An arginine sits in a loop at one end of this site on YqfC, a sporulation protein from Clostridia. Around it, loops and strands present isoleucines, a tyrosine and further arginines to our binder, a nanobody.

Target sequence: MNLNQHSKNVQQKIAHYLDIPKEIILDLPKITLIGDIQLYIENHRGIIEYTSEKIRIAIAIGELEIGGEKLVIRNITREEMYLDGHIKSVQFNR

Starting nanobody: QVQLVESGGGLVQPGRSLRLSCAASGYTLSDQYVAWYRQAPGKQRELVASILDEDLKNYADSVKGRFTISRDNGKNTVYLQMNSLKPEDTAVYYCNVPVGGYWGQGTQVTVSS

Predicted structure:
């Protein structure tokens, strides 16, 4: 089972327990922080802005803004994005 | 040795079109996220458009509906079709591959009467 399939199974269980429509929770970005040094995101919609101090990422519910220093995108695929650096803020903008 | 080479810039009148090309050598673009940035004098560099594939493209609000990003993997090239150009689009346009941090030298686009 790949990571995307495992994540979708967990999201479906959460939606059931919280009485949230499954379609909404499965389309949401999943964001994983490893401390303040690494960020991993699933269900992104691509990059809007990328500097060493700010990365803006399109998501289904708006934009994700990551502020920090020495920010570097290490990998981008259709479903996943991985970045590292000194992360100081993570903000959802609609 | 990786090189990104932009071309297609020039001086044009408002309302006209240009197509920018970003050709890569020493690097295969086919599965890579590629972006166009621009920088006007006295301003910070801003993302204009980006592409991973035909289903994952993004545009700055200021260019939506006027600019189209595309790729031709057979030519190892990414394009920016710029229609309905405005004086505000005047800038140096840069091709960028975020993974690896590769940048081209830029191509000047000037839109004026």
């Amino acid at each position: 089972m790949n990571l995307n399939q495992h994540s979708k199974n967990v999201q479906q269980k959460i939606a059931h327990y919280l009485d949230i429509p499954k379609e909404i929770i499965l389309d949401l970005p999943k964001i994983t922080l490893i401390g303040d040094i690494q960020l991993y995101i699933e269900n992104h919609r691509g990059i809007i802005e990328y500097t060493s101090e700010k990365i803006r990422i399109a998501i289904a519910i708006g934009e994700l803004e990551i502020g920090g220093e020495k920010l570097v995108i290490r990998n981008i695929t259709r479903e996943e994005m991985y970045l590292d650096g000194h992360i100081k803020s993570v903000q959802f903008n609609r | 040795q990786v090189q990104l080479v932009e071309s297609g810039g020039g001086l044009v009148q408002p309302g006209r079109s240009l197509r920018l090309s970003c050709a890569a050598s020493g690097y295969t673009l086919s599965d890579q996220y590629v972006a166009w940035y621009r920088q006007a004098p006295g301003k910070q560099r801003e993302l204009v458009a980006s592409i991973l594939d035909e289903d994952l493209k993004n545009y700055a609000d200021s260019v939506k509906g006027r600019f189209t990003i595309s790729r031709d993997n057979g030519k190892n090239t990414v394009y920016l079709q710029m229609n309905s150009l405005k004086p505000e689009d005047t800038a140096v346009y840069y091709c960028n591959v975020p993974v690896g941090g590769y940048w081209g030298q830029g191509t000047q686009v000037t839109v004026s009467s």

All structures and binding effects here come from prediction, with nothing measured at the bench. Residues are numbered sequentially along each chain, without an antibody numbering scheme. Every mutation is in the binder, and each mutant is built on and compared with the current lead, initially the starting design.

## Positions 52 and 99

Q: Does leucine 52 to isoleucine, with valine 99 to glycine, weaken or strengthen association?

A: It weakens it, in the prediction. Leu52 in CDR2 rests against target Arg78, and Val99 in CDR3 against target Arg74 and Asn75. The mutant cannot be placed reliably, and either the altered branching or the deleted side chain could be responsible.

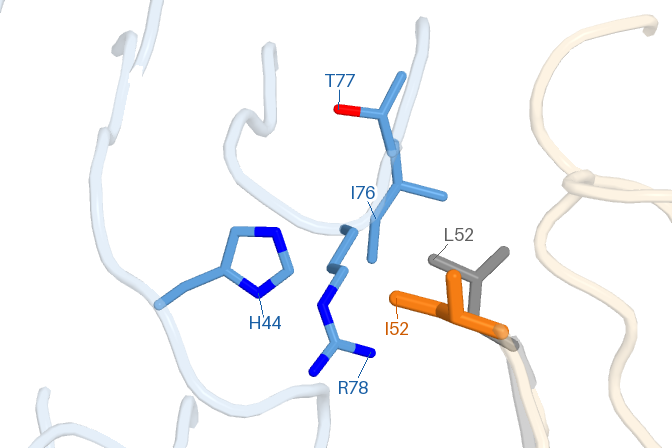
Leucine 52 to isoleucine near target His44, Ile76, Thr77 and Arg78, with the old side chain gray, the new orange and the target blue. In every panel, a dashed line is a polar contact in that particular model; the text follows the consensus of the predictions, so the two can differ.

## Tryptophan at 53

Q: Does the aspartate 53 to tryptophan mutant lose affinity?

A: Yes, predicted affinity drops. Asp53 in CDR2 forms a salt bridge with target Arg78, which a neutral indole cannot do. No dependable binding arrangement emerges.

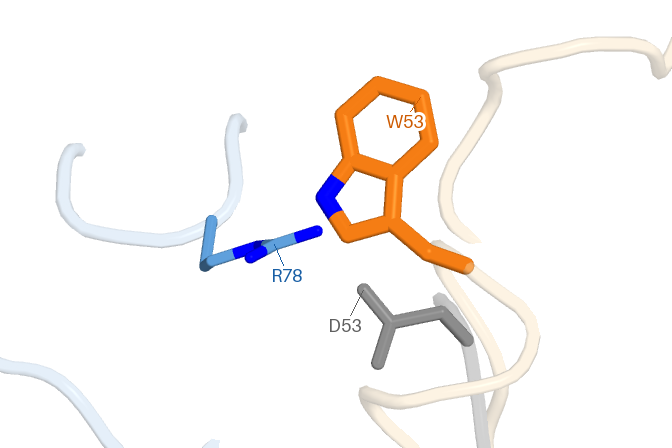
Aspartate 53 to tryptophan beside target Arg78.

## Glycine at 53

Q: How does aspartate 53 to glycine look for binding?

A: Poor; modelled binding deteriorates and the pose is uncertain. Tiny glycine and bulky tryptophan both fall short, suggesting that the missing charge matters more than size.

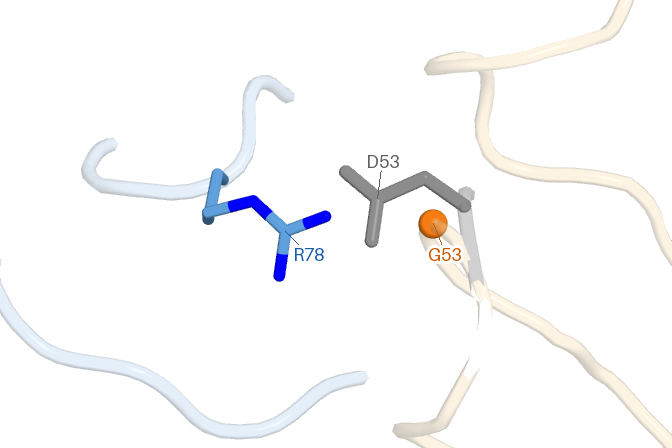
Aspartate 53 to glycine beside target Arg78.

## Phenylalanine at 33

Q: Does tyrosine 33 to phenylalanine weaken or strengthen association?

A: Neither, as computed, so the lead stands. Tyr33 in CDR1 lies against target Gly46, Ile47 and Ile76 and hydrogen-bonds to the Ile47 backbone. Phenylalanine loses that bond and the Gly46 contact but keeps both isoleucines, so the ring seems to do most of the work.

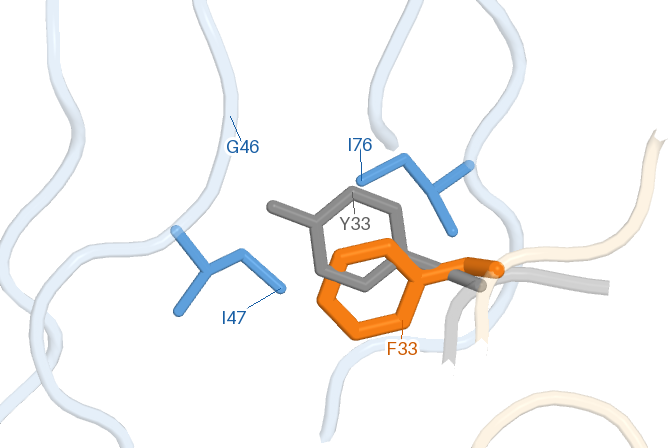
Tyrosine 33 to phenylalanine near target Gly46, Ile47 and Ile76.

## Glutamate at 55

Q: Does aspartate 55 to glutamate cost affinity?

A: No, predicted affinity is preserved. Asp55 in CDR2 only grazes target Arg78, while the longer glutamate reaches it and forms a salt bridge. That brings no clear gain, perhaps because Asp53 already pairs with this arginine, and the mutation is not kept.

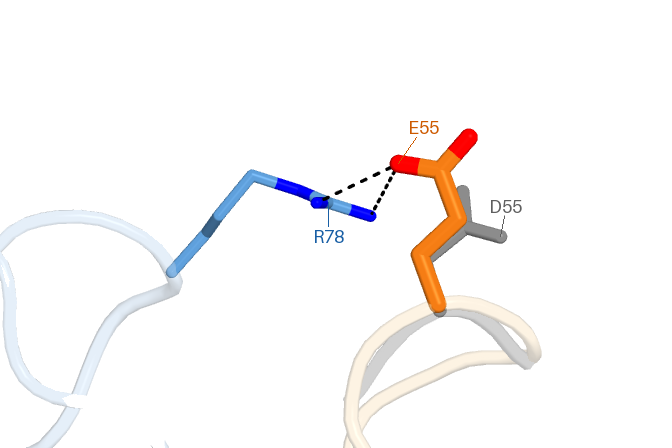
Aspartate 55 to glutamate beside target Arg78.

## Positions 50 and 53

Q: How does serine 50 to aspartate, with aspartate 53 to threonine, look?

A: Poor; binding is expected to deteriorate. Ser50 in CDR2 hydrogen-bonds to the backbone of target Ile47. The pair puts a charge there and removes the one facing target Arg78, leaving no trustworthy pose and no way to divide the blame.

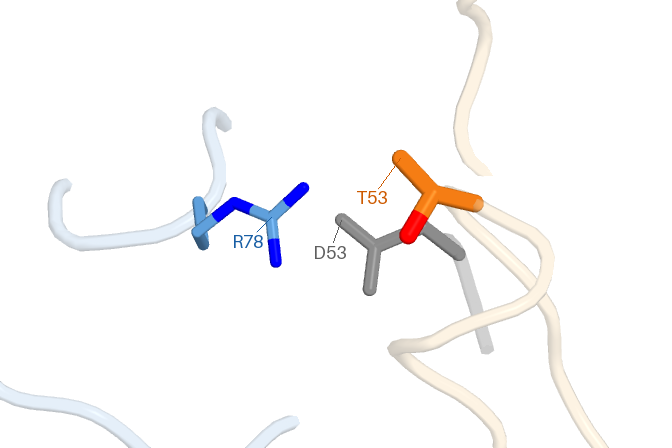
Aspartate 53 to threonine beside target Arg78.

## Positions 33 and 99

Q: Does tyrosine 33 to isoleucine, with valine 99 to tyrosine, weaken or strengthen association?

A: The model says it weakens it. The ring against target Ile47 and Ile76 disappears, and another appears where valine meets target Arg74 and Asn75. With the pose unresolved, either could be the cause.

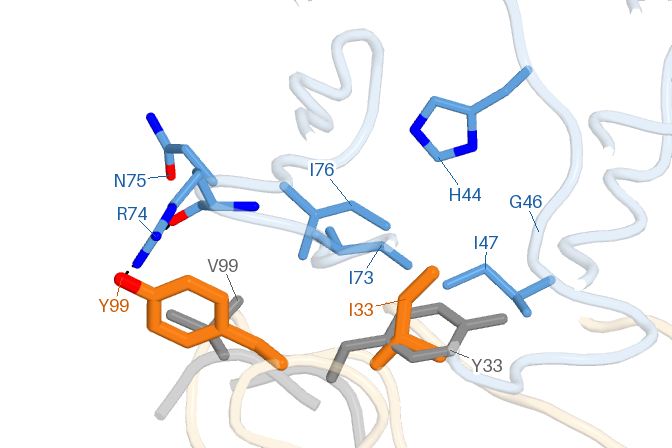
Tyrosine 33 to isoleucine and valine 99 to tyrosine near target Ile47, Arg74, Asn75 and Ile76.

## Proline at 33

Q: Does the tyrosine 33 to proline mutant lose affinity?

A: Yes, a loss is predicted, with no reliable pose. Proline constrains the backbone and probably cannot cover the target isoleucines as an aromatic ring does.

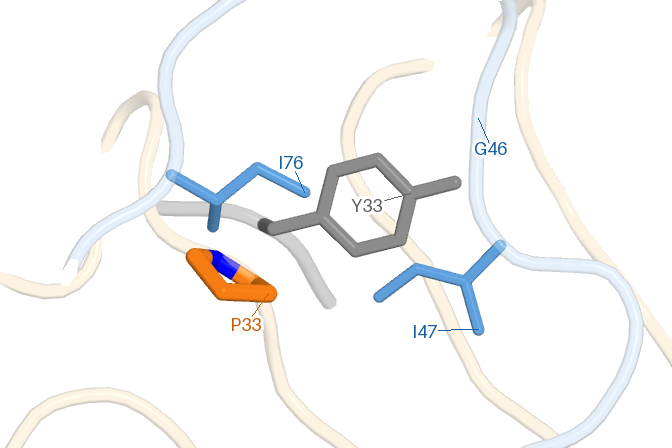
Tyrosine 33 to proline near target Gly46, Ile47 and Ile76.

## Tyrosine at 98

Q: How does proline 98 to tyrosine look for binding?

A: Poor; computed binding declines. Pro98 in CDR3 sits against target Tyr50. A large aromatic may fit badly here, though the mutant's placement is too doubtful to tell.

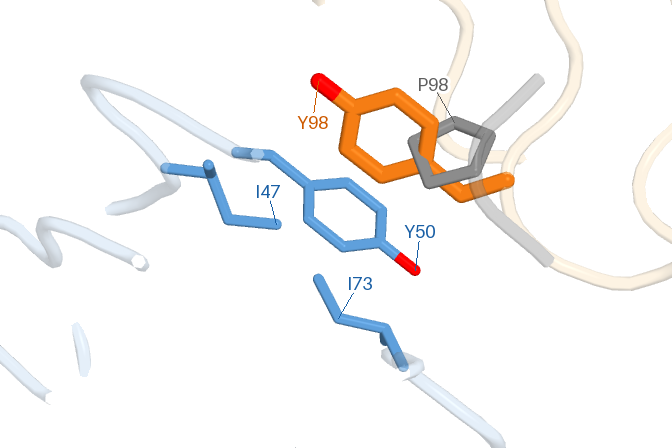
Proline 98 to tyrosine near target Ile47, Tyr50 and Ile73.

## Methionine at 56

Q: Does leucine 56 to methionine weaken or strengthen association?

A: It strengthens predicted association and becomes the current lead. Leu56 in CDR2 contacts target Arg45 and Arg78. Methionine keeps both and adds target His44 and Gly46, while binder Asn58 gains target Ile48. A flexible, unbranched chain plausibly follows this loop more closely.

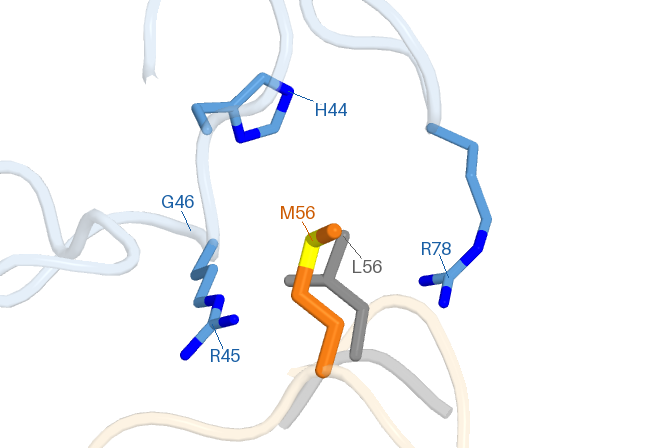
Leucine 56 to methionine near target His44, Arg45, Gly46 and Arg78.

## Proline at 100

Q: Does glycine 100 to proline cost affinity?

A: No, modelled affinity rises, and proline joins Met56 in the lead. Neither residue at this CDR3 position makes steady contact with the target, but neighbouring Val99 now reaches target Ile73. Proline may help indirectly by stiffening the loop.

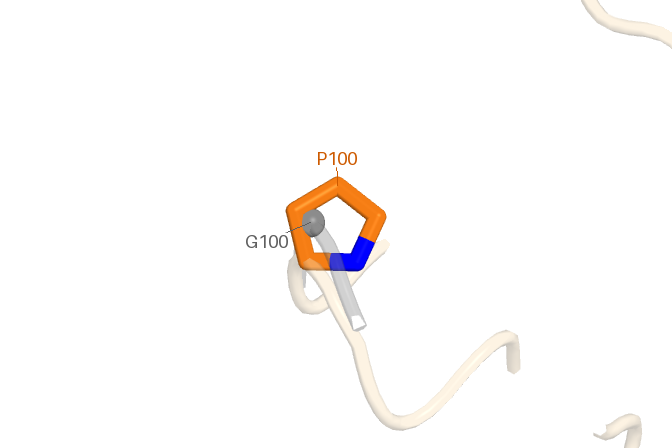
Glycine 100 to proline, with no target residue close enough to draw.

## Glycine at 33

Q: How does tyrosine 33 to glycine look for binding?

A: Very poor; predicted binding falls sharply and the pose becomes uncertain. No side chain remains to cover target Ile47 and Ile76, again pointing to the ring as an anchor.

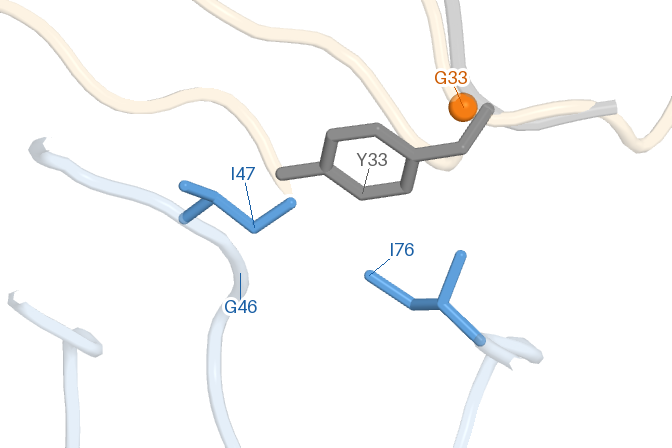
Tyrosine 33 to glycine near target Gly46, Ile47 and Ile76.

## Tyrosine at 53

Q: Does aspartate 53 to tyrosine weaken or strengthen association?

A: It greatly weakens computed association. Tyrosine leans on target Arg78 without the salt bridge, and binder Met56 and Asn58 lose target Gly46. Binder Asp55 picks up a salt bridge to Arg78, and binder Tyr37 and Pro98 engage target Tyr50, but these apparently cannot compensate. Where the charge sits seems to matter.

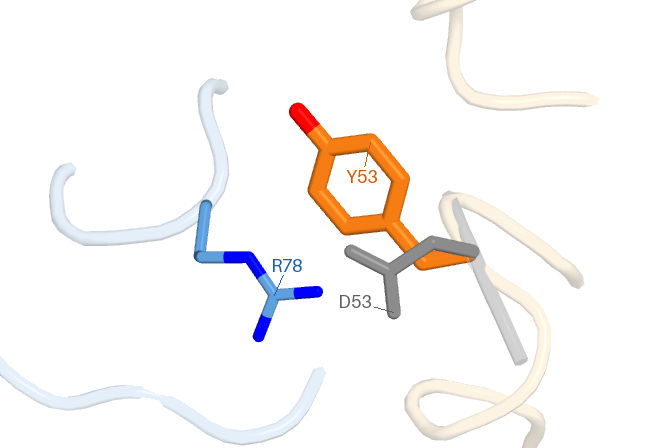
Aspartate 53 to tyrosine beside target Arg78.

## Aspartate at 33, threonine at 50

Q: Does tyrosine 33 to aspartate, with serine 50 to threonine, lose affinity?

A: Yes, the predicted loss is large, and no credible pose remains. Both original residues hydrogen-bond to the backbone of target Ile47. A charge likely suits the neighbouring hydrophobic surface badly, though threonine's share is unknown.

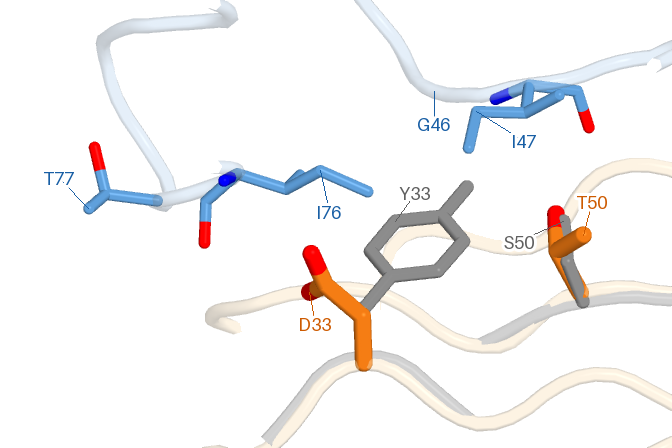
Tyrosine 33 to aspartate and serine 50 to threonine, laid onto the earlier design's pose near target Gly46, Ile47, Ile76 and Thr77.

## Tyrosine at 99

Q: How does valine 99 to tyrosine look on its own?

A: Very poor; modelled binding deteriorates steeply. In the current lead, valine touches target Ile73, Arg74, Asn75 and Ile76. Tyrosine loses both isoleucines, suggesting it is too bulky to nestle there. Added contacts from the binder's framework Leu47 to target Ile47 and Ile48 do not rescue it.

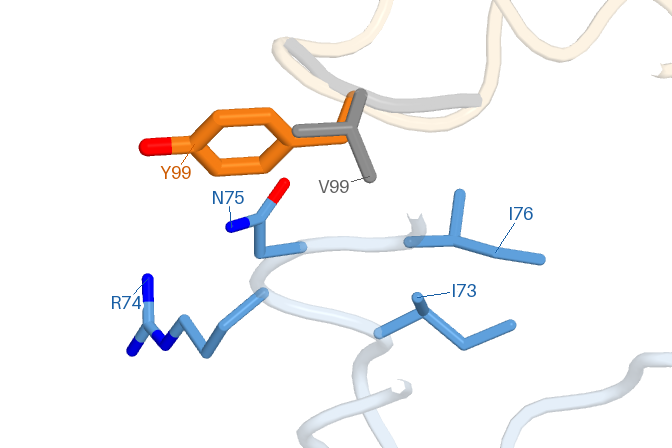
Valine 99 to tyrosine near target Ile73, Arg74, Asn75 and Ile76.

## Positions 55 and 98

Q: Does aspartate 55 to glycine, with proline 98 to isoleucine, weaken or strengthen association?

A: It strengthens it in the model, and both mutations enter the lead. Position 55 merely brushes target Arg78 before and after. Pro98 by now only skims target Tyr50, whereas isoleucine settles against target Ile47, Tyr50 and Ile73. That hydrophobic fit is a plausible explanation, but neither mutation is tested alone.

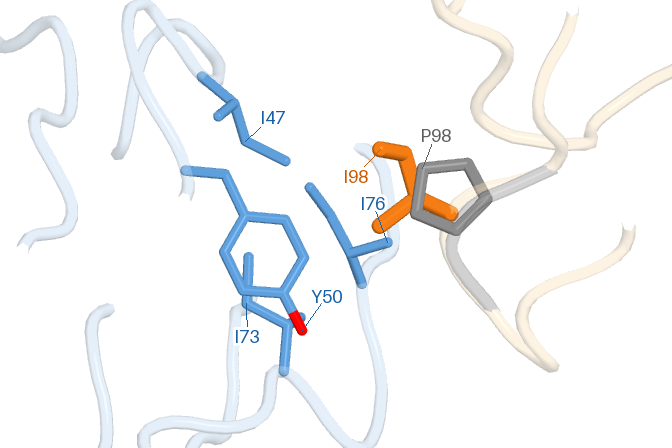
Proline 98 to isoleucine near target Ile47, Tyr50, Ile73 and Ile76.

## Glutamate at 33, glycine at 50

Q: Does tyrosine 33 to glutamate, with serine 50 to glycine, lose affinity?

A: Yes, expected affinity falls a long way, and the complex cannot be modelled with confidence. The pair removes the ring and both hydroxyls facing target Ile47 and adds a charge; the effects cannot be separated.

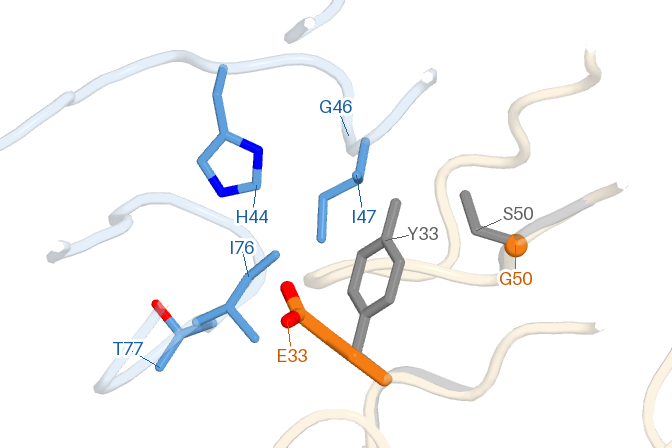
Tyrosine 33 to glutamate and serine 50 to glycine, laid onto the earlier design's pose near target Gly46, Ile47 and Ile76.

## Positions 33 and 56

Q: How does tyrosine 33 to tryptophan, with methionine 56 to phenylalanine, look?

A: Poor; predicted binding worsens. Tryptophan leaves target Ile47, adds target His44, Arg45 and Thr77, and hydrogen-bonds to the Thr77 backbone instead. Phenylalanine gives up target His44 and Gly46. Binder Val99 gains target Ile76, but Ile98 loses target Ile73. Either larger ring might be disturbing the fit.

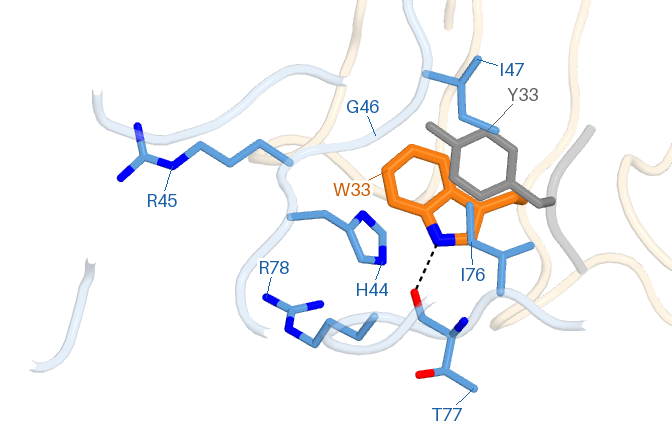
Tyrosine 33 to tryptophan near target His44, Arg45, Gly46, Ile47, Ile76 and Thr77.

## What YqfC wants

The best design carries leucine 56 to methionine, glycine 100 to proline, aspartate 55 to glycine and proline 98 to isoleucine. Its predicted binding is far better than the starting design's, with a confidently modelled interface.

Final nanobody: QVQLVESGGGLVQPGRSLRLSCAASGYTLSDQYVAWYRQAPGKQRELVASILDEGMKNYADSVKGRFTISRDNGKNTVYLQMNSLKPEDTAVYYCNVIVPGYWGQGTQVTVSS

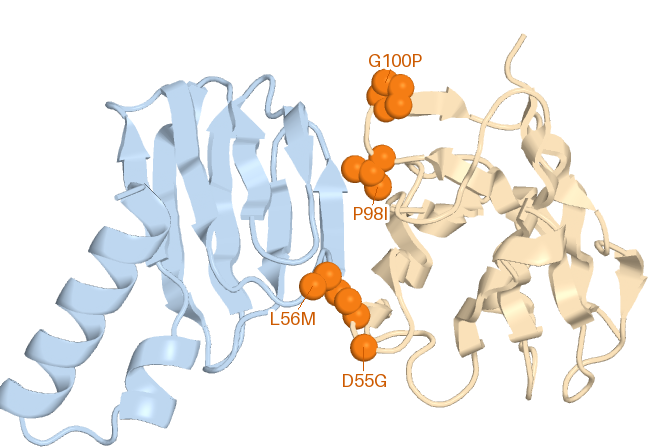
The final complex, target pale blue and binder pale orange, with side chains that differ from the start as orange spheres.

The predictions favor tyrosine or phenylalanine at binder position 33, against target Ile47 and Ile76, and aspartate at 53, paired with target Arg78 alongside binder Leu52. They favor flexible methionine at 56 along the target's His44 to Gly46 loop. In CDR3, the preferred combination is branched aliphatics at 98 and 99, covering target Ile47, Tyr50, Ile73 and Arg74, followed by proline at 100.

Binder Ser50 and Asn58 supply hydrogen bonds to the target backbone, and framework Asp61 forms a salt bridge with target Arg56, though none is tested in isolation. Position 55 appears tolerant. The changes to avoid, as modelled, are removing the aromatic ring at 33, removing the negative charge at 53, and putting tyrosine at 98 or 99.